Redesigning an antibody Fv against a phage tail assembly protein

The target is a phage tail assembly protein from Burkholderiaceae, possibly one domain of it: MNQPDEKTIPLRKPVKLGSGESEVVYDKLPLREPTAGELDKATSTGGSNIGIGITLIHLVSGLPKSAVEKLSQRDFAEANEYLAGFTDDGPTASAT
The binder is an antibody Fv, and its starting heavy and light chains are: VH: QVQLVQSGAEVKKPGASVKVSCKASGYTFTRSYMHWVRQAPGQGLEWIGKIRTDTDVTHFNQKFEDRATLTVDRSTSTVYMELSSLRSEDTAVYYCAKNYKARFDYWGQGTTVTVSS VL: DIQMTQSPSSLSASVGDRVTITCRTSGNVLFRPAWYQQKPGKAPKLLIYNADTLADAVPSRFSGSGSGTDYTLTISSLQPEDFATYYCQHGGWGTSTFGGGTKVEIK

Predicted complex (target, then binder):
């Protein structure tokens, strides 16, 4: 299945940072194909597979890391599934 | 059709190094990960590491981080796995495997590495 | 890193039996596990990916399910060619991990 070059995920659970008048609300997650440098930076920082995913989403979406850390598990999973479509070769293997 | 063809069996002494090749064909070699997995006799599968074939970015199982090296020759679509400071417990069949969305859809035939004095 | 605990380590079954193999992860996984079949002297073969989706040319008697930290592979009616060792696997952005394997033997 082909995937779009860009995707904005409407968040099932908006993310709120700060309080009172300084509160910032994130209700969308704009994603696109990562650059080679972004993938390298995210993966070379070490840490867990989940931590790499947080960093990659931060780099490609522009959302602060602290906001990405507050994404619902379903929104976080959807984001990583979309991004994984760019880091693997497509199924040329289906050609026989 | 996708093929991963590995180099032949190796016999090594403790303390030596081994370099196993995996030549890929039948798909777009760049923009993909090549993984290495080994299996000691009578044992389970053990993931060694991976390399991204266009950027050379690597990840390793912590167990192998200080002894394993992965390299790519893009002109021949070949990945190399080198394991240094060999011990008898490194005796295993070594596989390369093609990644697709975090799983291994094609595997090389395996390369037997025997480490004995 | 996520650890994969597979059970049982071995089982004996007869042709026609329903076989269930479990894989428990040490934490929630981001990329849902895959399952592999391996016969002696052969490379592993992908059976199931994304926890529940059959790979190409895999018989429909194989199925996968699960969520969170608990995943299962089921063979609904065991056939002679299904006596093999089965592995679950988790991959991610960085590292990958296999379960310890389940050897399915003829009773």

The structures and outcomes below are all computed from a structural model; they are plausible, but nobody has tested them at the bench. Binder residues carry the prefix H: or L: and are numbered sequentially along each chain; target residues have no prefix.

The site combines helices with a connecting loop. Ile52, Leu56, Leu83 and Ala84 form a greasy patch, bordered by the polar Asn49 and Asn80. Nearby lie the acidic Glu81, Asp88 and Asp89, then Gly90 and Pro91. In the starting model, L:Trp93 covers the greasy patch, L:Leu30 and L:Phe31 sit by Asn80, and the third heavy-chain loop (H:Asn99 to H:Lys101) meets Asp88.

Each mutant is compared with the parent sequence, meaning the best design so far.

1. For binding to the target, is the H:Tyr27Gln/L:Leu30Val mutant an upgrade or a downgrade? Prediction: Neither; a sideways move. H:Tyr27 only grazes Thr92, and H:Gln27 does no more at Asp89. L:Leu30 rests against Phe76 and Asn80; L:Val30 shifts to Asn49, Ile50 and Asn80. One nonpolar contact replaces another, which may be why little changes. The parent sequence stays.

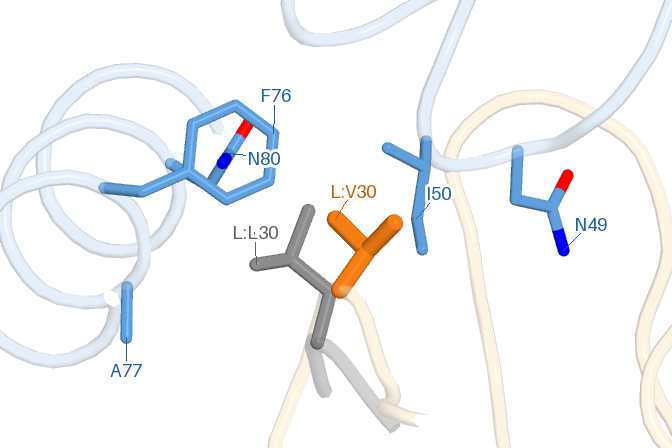
L:Leu30Val near Asn49, Ile50, Phe76, Ala77 and Asn80, with the old side chain gray, the new one orange and target residues blue. These views use one predicted model apiece and draw its polar contacts as dashes; the text goes by what most predictions agree on, which may be fewer bonds.

2. What would you expect H:Tyr33Trp/H:Asn99Ser/L:Leu30Val to do to the strength of binding, if anything? Prediction: Probably strengthen it. L:Val30 again lies against Asn49, Ile50 and Asn80, now with a backbone hydrogen bond to Asn80. H:Ser99 gives up the hydrogen bond H:Asn99 made to Asp88, and H:Trp33 makes only slight contact there. Elsewhere, H:Lys101 now lies along Glu81, a sensible match of opposite charges. The three substitutions cannot be separated. All are carried forward.

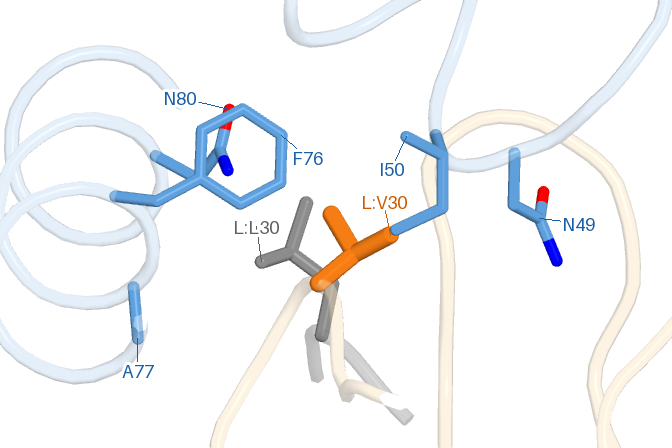
L:Leu30Val in the triple mutant, with Asn49, Ile50, Phe76, Ala77 and Asn80.

3. Suppose someone swapped in H:Lys101Leu/L:Val30Asn/L:Asn50Gln. Would that be an upgrade for binding? Prediction: No, a downgrade. H:Lys101 reaches Gln3, Glu81, Ala84 and Gly85; H:Leu101 keeps only Ala84 and the backbone hydrogen bond to Asp88. L:Asn30 still meets Asn49 and Asn80 but leaves Ile50, while L:Gln50 gains contact with Glu81. A likely factor is that leucine has no charge to offer Glu81, though the other substitutions may share the blame. The parent sequence stays.

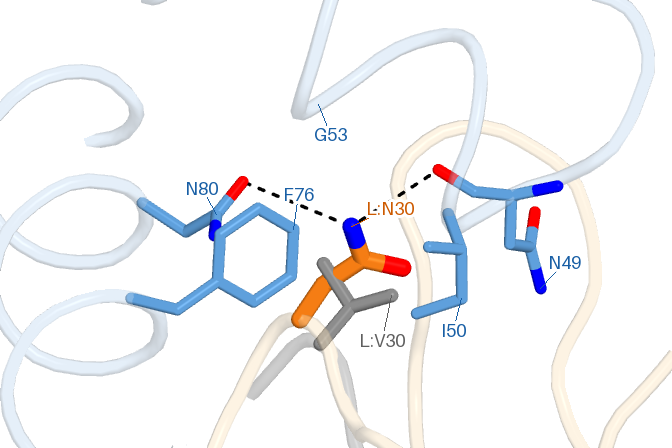
L:Val30Asn, shown with Asn49, Ile50, Gly53, Phe76 and Asn80.

4. Would the H:Lys98His/L:Gly94Ala mutant be preferred over the parent sequence for engaging the target? Prediction: Yes, it binds better. H:Lys98 hydrogen-bonds to the backbone of Asp89; H:His98 drops that and lies against Pro91 instead. L:Ala94 keeps the backbone hydrogen bond to Asn49 that L:Gly94 made. An aromatic ring beside a proline is a favorable pairing and may help, but the two substitutions were not tried apart. Both join the parent sequence.

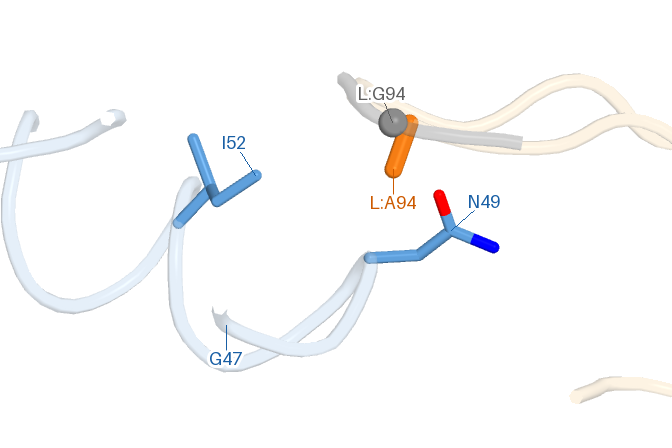
L:Gly94Ala beside Gly47, Asn49 and Ile52.

5. What is the expected affinity change for the H:Lys101Arg/H:Asp105Met/L:Val29Ser mutant? Prediction: A decrease. At the edited positions the contacts do not explain it well: H:Arg101 keeps the positive charge and even gains a salt bridge with Glu81, and L:Ser29 gains a hydrogen bond to Gln73. H:Met105, however, loses the contact H:Asp105 had with Pro91. Elsewhere, H:Arg52 loses its salt bridge with Asp88, which may be part of the cost. The parent sequence stays.

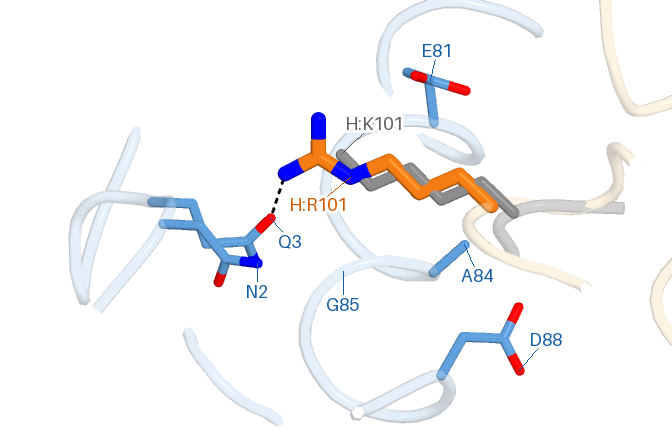
H:Lys101Arg, with Asn2, Gln3, Glu81, Ala84, Gly85 and Asp88.

6. For binding to the target, is the L:Val30Ala/L:Phe31Val mutant an upgrade or a downgrade? Prediction: A downgrade. L:Ala30 keeps Asn49 and the backbone hydrogen bond to Asn80 but no longer covers Ile50. L:Val31 keeps Asn80 but loses Glu81 and Ala84, which L:Phe31 touched. Two smaller side chains in a row probably leave too little nonpolar surface here, although the pair does not show which matters more. Neither is kept.

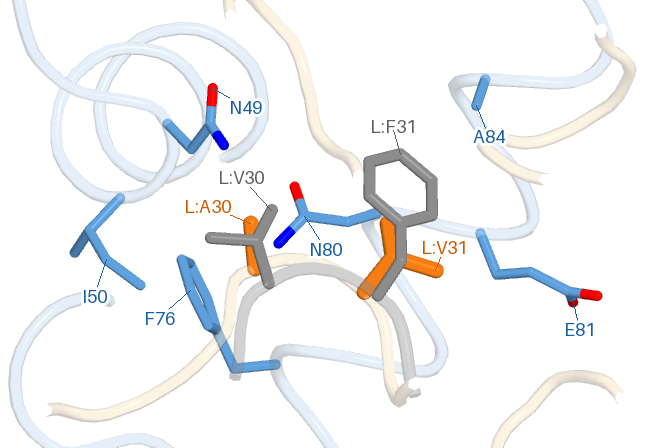
L:Val30Ala/L:Phe31Val, with Asn49, Ile50, Phe76, Asn80, Glu81 and Ala84.

7. What would you expect H:Arg31Leu/L:Gly92Glu/L:Thr95Asn to do to the strength of binding, if anything? Prediction: Probably weaken it. H:Arg31 hydrogen-bonds to the backbone of Phe86 and sits by Asp89; H:Leu31 stays by Asp89 but loses the Phe86 bond. L:Glu92 gains a hydrogen bond to Asn49, while L:Asn95 keeps its side-chain bond to Asn49 but not the backbone one. Losing a positive charge beside Asp89 may contribute, among three untangled changes. The parent sequence stays.

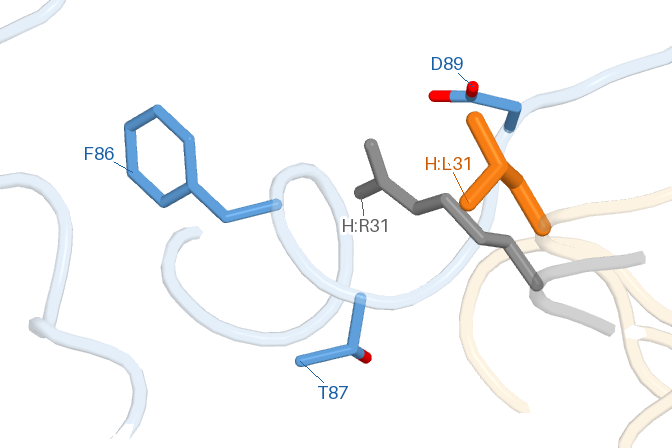
H:Arg31Leu, shown with Phe86, Thr87 and Asp89.

8. Suppose someone swapped in H:Val57Glu/H:Ala102Phe/H:Asp105Val. Would that be an upgrade for binding? Prediction: Yes, an upgrade. H:Asp105 touches Pro91, whereas H:Val105 settles against Thr92 and Ala93. H:Glu57 just brushes Thr43, and H:Phe102 has no lasting target contact yet. Valine plausibly suits Ala93 better than a charged aspartate does, but no mutant isolates it, and nearby H:Tyr100 and H:Tyr106 also gain contacts with Thr92 and Thr96. All three substitutions are carried forward.

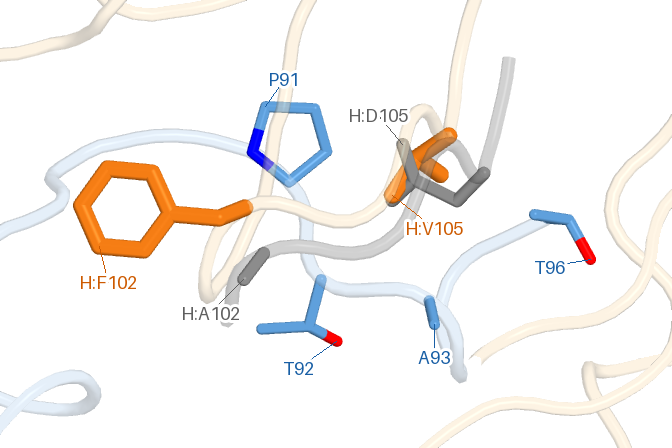
H:Asp105Val/H:Ala102Phe, with Pro91, Thr92, Ala93 and Thr96.

9. Would the H:Arg52Tyr/L:Phe31Val/L:Arg32Leu mutant be preferred over the parent sequence for engaging the target? Prediction: Yes, it binds better. H:Tyr52 keeps the hydrogen bond to the backbone of Thr87 and trades a salt bridge with Asp88 for contact with Thr87. L:Val31 now touches Ala77 and Glu81, and L:Leu32 moves from Ala77 to Gln73 and Arg74. Taking a positive charge away from the neighborhood of Arg74 may help. H:Phe102 also reaches Asn80. All three join the parent sequence, with credit shared.

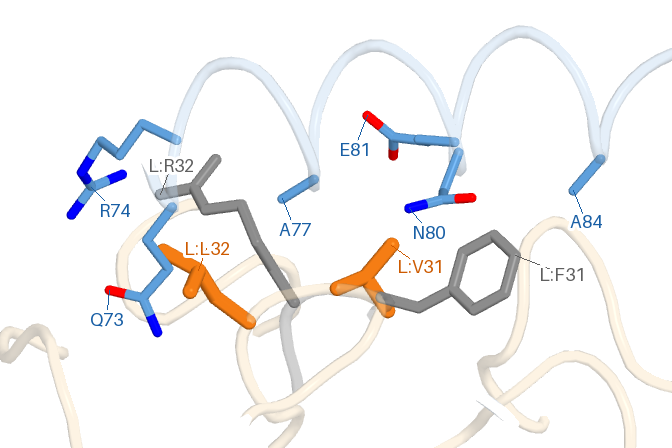
L:Phe31Val/L:Arg32Leu near Gln73, Arg74, Ala77, Asn80, Glu81 and Ala84.

10. What is the expected affinity change for the H:Phe102Pro/L:Val30Leu/L:Thr95Ser mutant? Prediction: A decrease, and a large one. In the parent, H:Phe102 covers Asn80 and Ala84, L:Val30 meets Asn49, Ile50 and Asn80, and L:Thr95 hydrogen-bonds to Asn49. The model cannot place the mutant reliably, so there are no new contacts to read. Proline's rigidity could disturb the heavy-chain loop, but that is a guess about one change in three. The parent sequence stays.

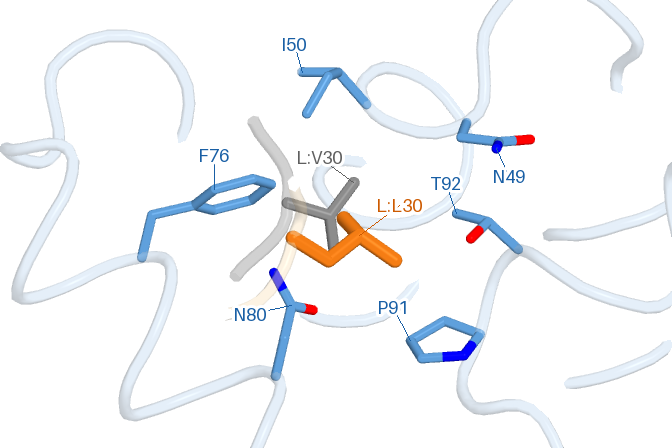
L:Val30Leu, with Asn49, Ile50, Phe76, Asn80, Pro91 and Thr92.

11. For binding to the target, is the H:Glu57Gln/L:Tyr49Trp mutant an upgrade or a downgrade? Prediction: Neither; a sideways move. H:Gln57 skims Thr43 just as H:Glu57 does. L:Trp49 lies more fully against Glu81 than L:Tyr49, but L:Asn50 loses its hydrogen bond to Glu81 and L:Gly66 loses a backbone one to Arg74. The gain and the losses may cancel out. The parent sequence stays.

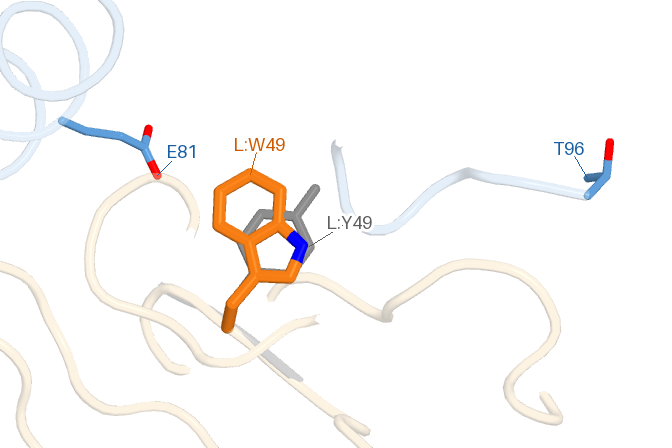
L:Tyr49Trp beside Glu81 and Thr96.

12. What would you expect L:Asp52Ser/L:Gly92Asn/L:Ala94Arg to do to the strength of binding, if anything? Prediction: Probably weaken it, and by a lot. In the parent, L:Asp52 forms a salt bridge with Arg74, L:Gly92 skirts Asn49, and L:Ala94 makes a backbone hydrogen bond to Asn49. No trustworthy placement emerges for the mutant. Serine has no charge to pair with Arg74, which may matter, but the bulkier residues at 92 and 94 could matter as much. The parent sequence stays.

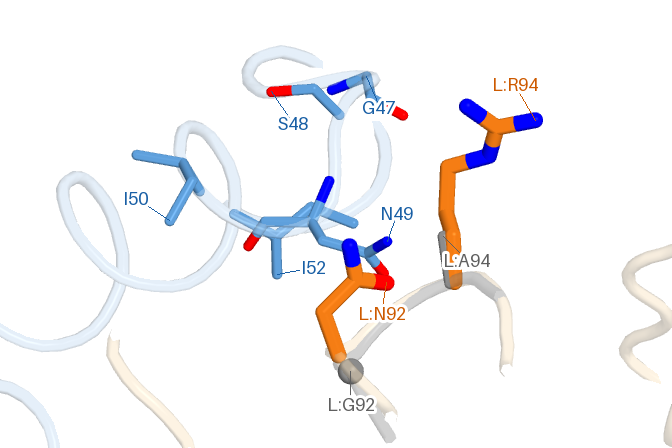
L:Ala94Arg/L:Gly92Asn laid onto the parent's pose, with Gly47, Ser48, Asn49, Ile50 and Ile52.

13. Suppose someone swapped in H:Thr28Gln/L:Val29Phe/L:Trp93Asn. Would that be an upgrade for binding? Prediction: No, a downgrade, and a severe one. L:Trp93 spans Ile52, Leu56, Leu83 and Ala84 and hydrogen-bonds to Asn80, while H:Thr28 and L:Val29 make only light contact. The mutant's position is too uncertain to interpret. Small, polar asparagine cannot replace tryptophan's nonpolar surface, a likely factor, though not an isolated one. The parent sequence stays.

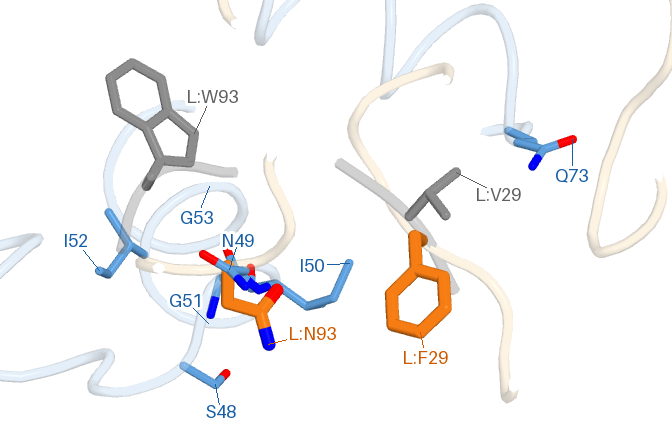
L:Trp93Asn/L:Val29Phe laid onto the parent's pose, with Ser48, Asn49, Ile50, Gly51, Ile52, Gly53 and Gln73.

14. Would the H:Tyr106Asn/L:Asp56Asn mutant be preferred over the parent sequence for engaging the target? Prediction: No; neither binds better. H:Tyr106 lies on Pro91, and H:Asn106 scarcely reaches it. L:Asp56 brushes Ala93, Ser94 and Thr96, and L:Asn56 loses even that. These contacts probably add little to the modelled binding. The parent sequence stays.

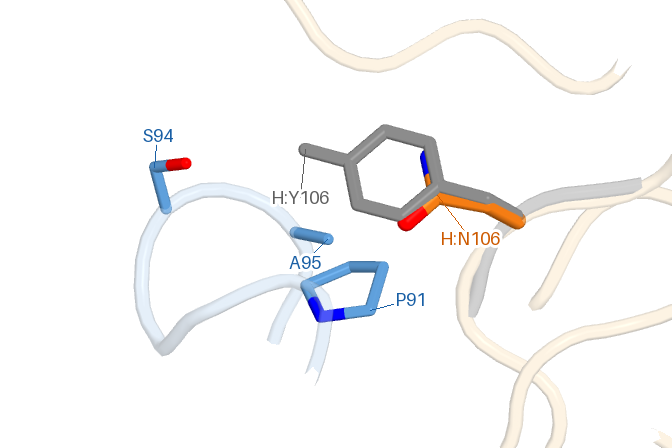
H:Tyr106Asn, with Pro91, Ser94 and Ala95.

15. What is the expected affinity change for the H:Tyr100Met/L:Asp56Ser mutant? Prediction: None to speak of. H:Tyr100 touches Asp88 and Thr92; H:Met100 moves to Gly90 and Pro91. L:Ser56 drops the faint contacts of L:Asp56. Methionine is also large and largely nonpolar, so it may simply find equivalent footing. The parent sequence stays.

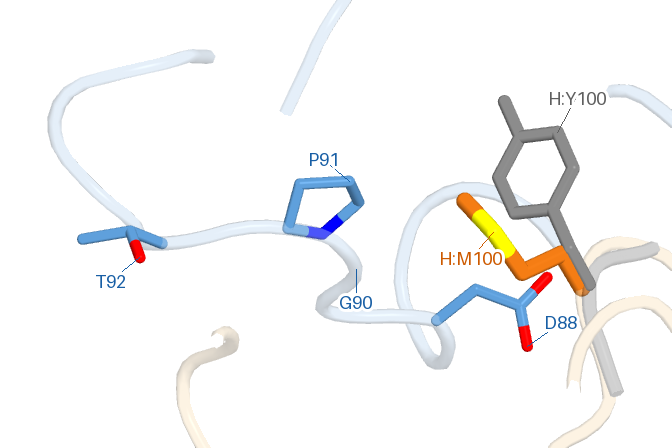
H:Tyr100Met near Asp88, Gly90, Pro91 and Thr92.

16. For binding to the target, is the H:Tyr27Met/L:Tyr49Lys mutant an upgrade or a downgrade? Prediction: Neither; a sideways move. H:Tyr27 rests on Gly90 and Pro91, and H:Met27 loses both. L:Tyr49 just meets Glu81, and L:Lys49 makes no lasting contact. Both positions probably sit at the edge of what matters. The parent sequence stays.

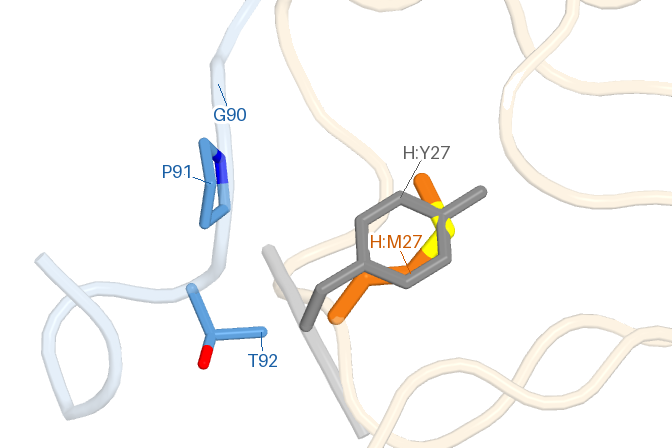
H:Tyr27Met, with Gly90, Pro91 and Thr92.

The best design overall is the mutant from trial 9, predicted to bind far better than the start: VH: QVQLVQSGAEVKKPGASVKVSCKASGYTFTRSWMHWVRQAPGQGLEWIGKIYTDTDETHFNQKFEDRATLTVDRSTSTVYMELSSLRSEDTAVYYCAHSYKFRFVYWGQGTTVTVSS VL: DIQMTQSPSSLSASVGDRVTITCRTSGNVVVLPAWYQQKPGKAPKLLIYNADTLADAVPSRFSGSGSGTDYTLTISSLQPEDFATYYCQHGGWATSTFGGGTKVEIK

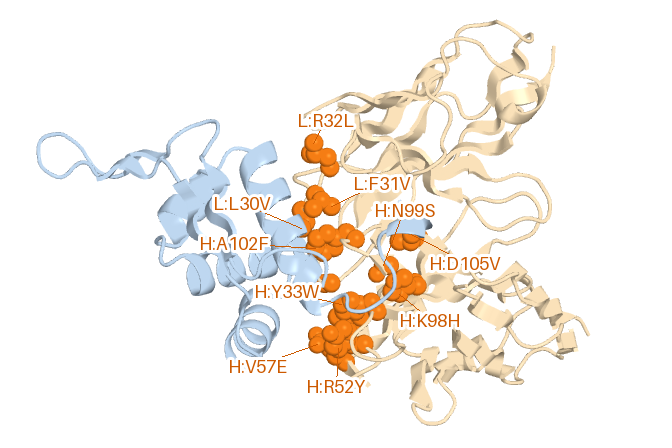
The whole final complex, target pale blue and binder pale orange, with side chains that differ from the start as orange spheres.

What does this target want from a binder? The predictions favor a broad aromatic side chain at L:93, where tryptophan covers Ile52, Leu56, Leu83 and Ala84. Next to it, they favor a compact nonpolar residue at L:30: valine holds up, while asparagine, alanine and leucine all appear in weaker mutants, always alongside other changes. Valine at L:31 and leucine at L:32 belong to the best design, but L:Phe31Val also appears in a weaker one, so its value depends on its surroundings.

Charge matters around the rim. Lysine at H:101 suits Glu81, arginine at H:31 suits Asp89, and aspartate at L:52 suits Arg74. Replacing any of them accompanies a predicted loss, even the conservative H:Lys101Arg. At H:52, tyrosine serves Thr87 well. Histidine at H:98 fits Pro91, and phenylalanine at H:102 comes to cover Asn80 and Ala84.

Near Asn49, the safer course is to keep L:92 and L:94 small and leave threonine at L:95. Avoid proline at H:102 and a polar stand-in for L:Trp93. H:27, H:57, H:100, H:106, L:49 and L:56 look more forgiving, since paired changes there left the prediction about level. Because most substitutions were tried in groups, these are leanings, not rules.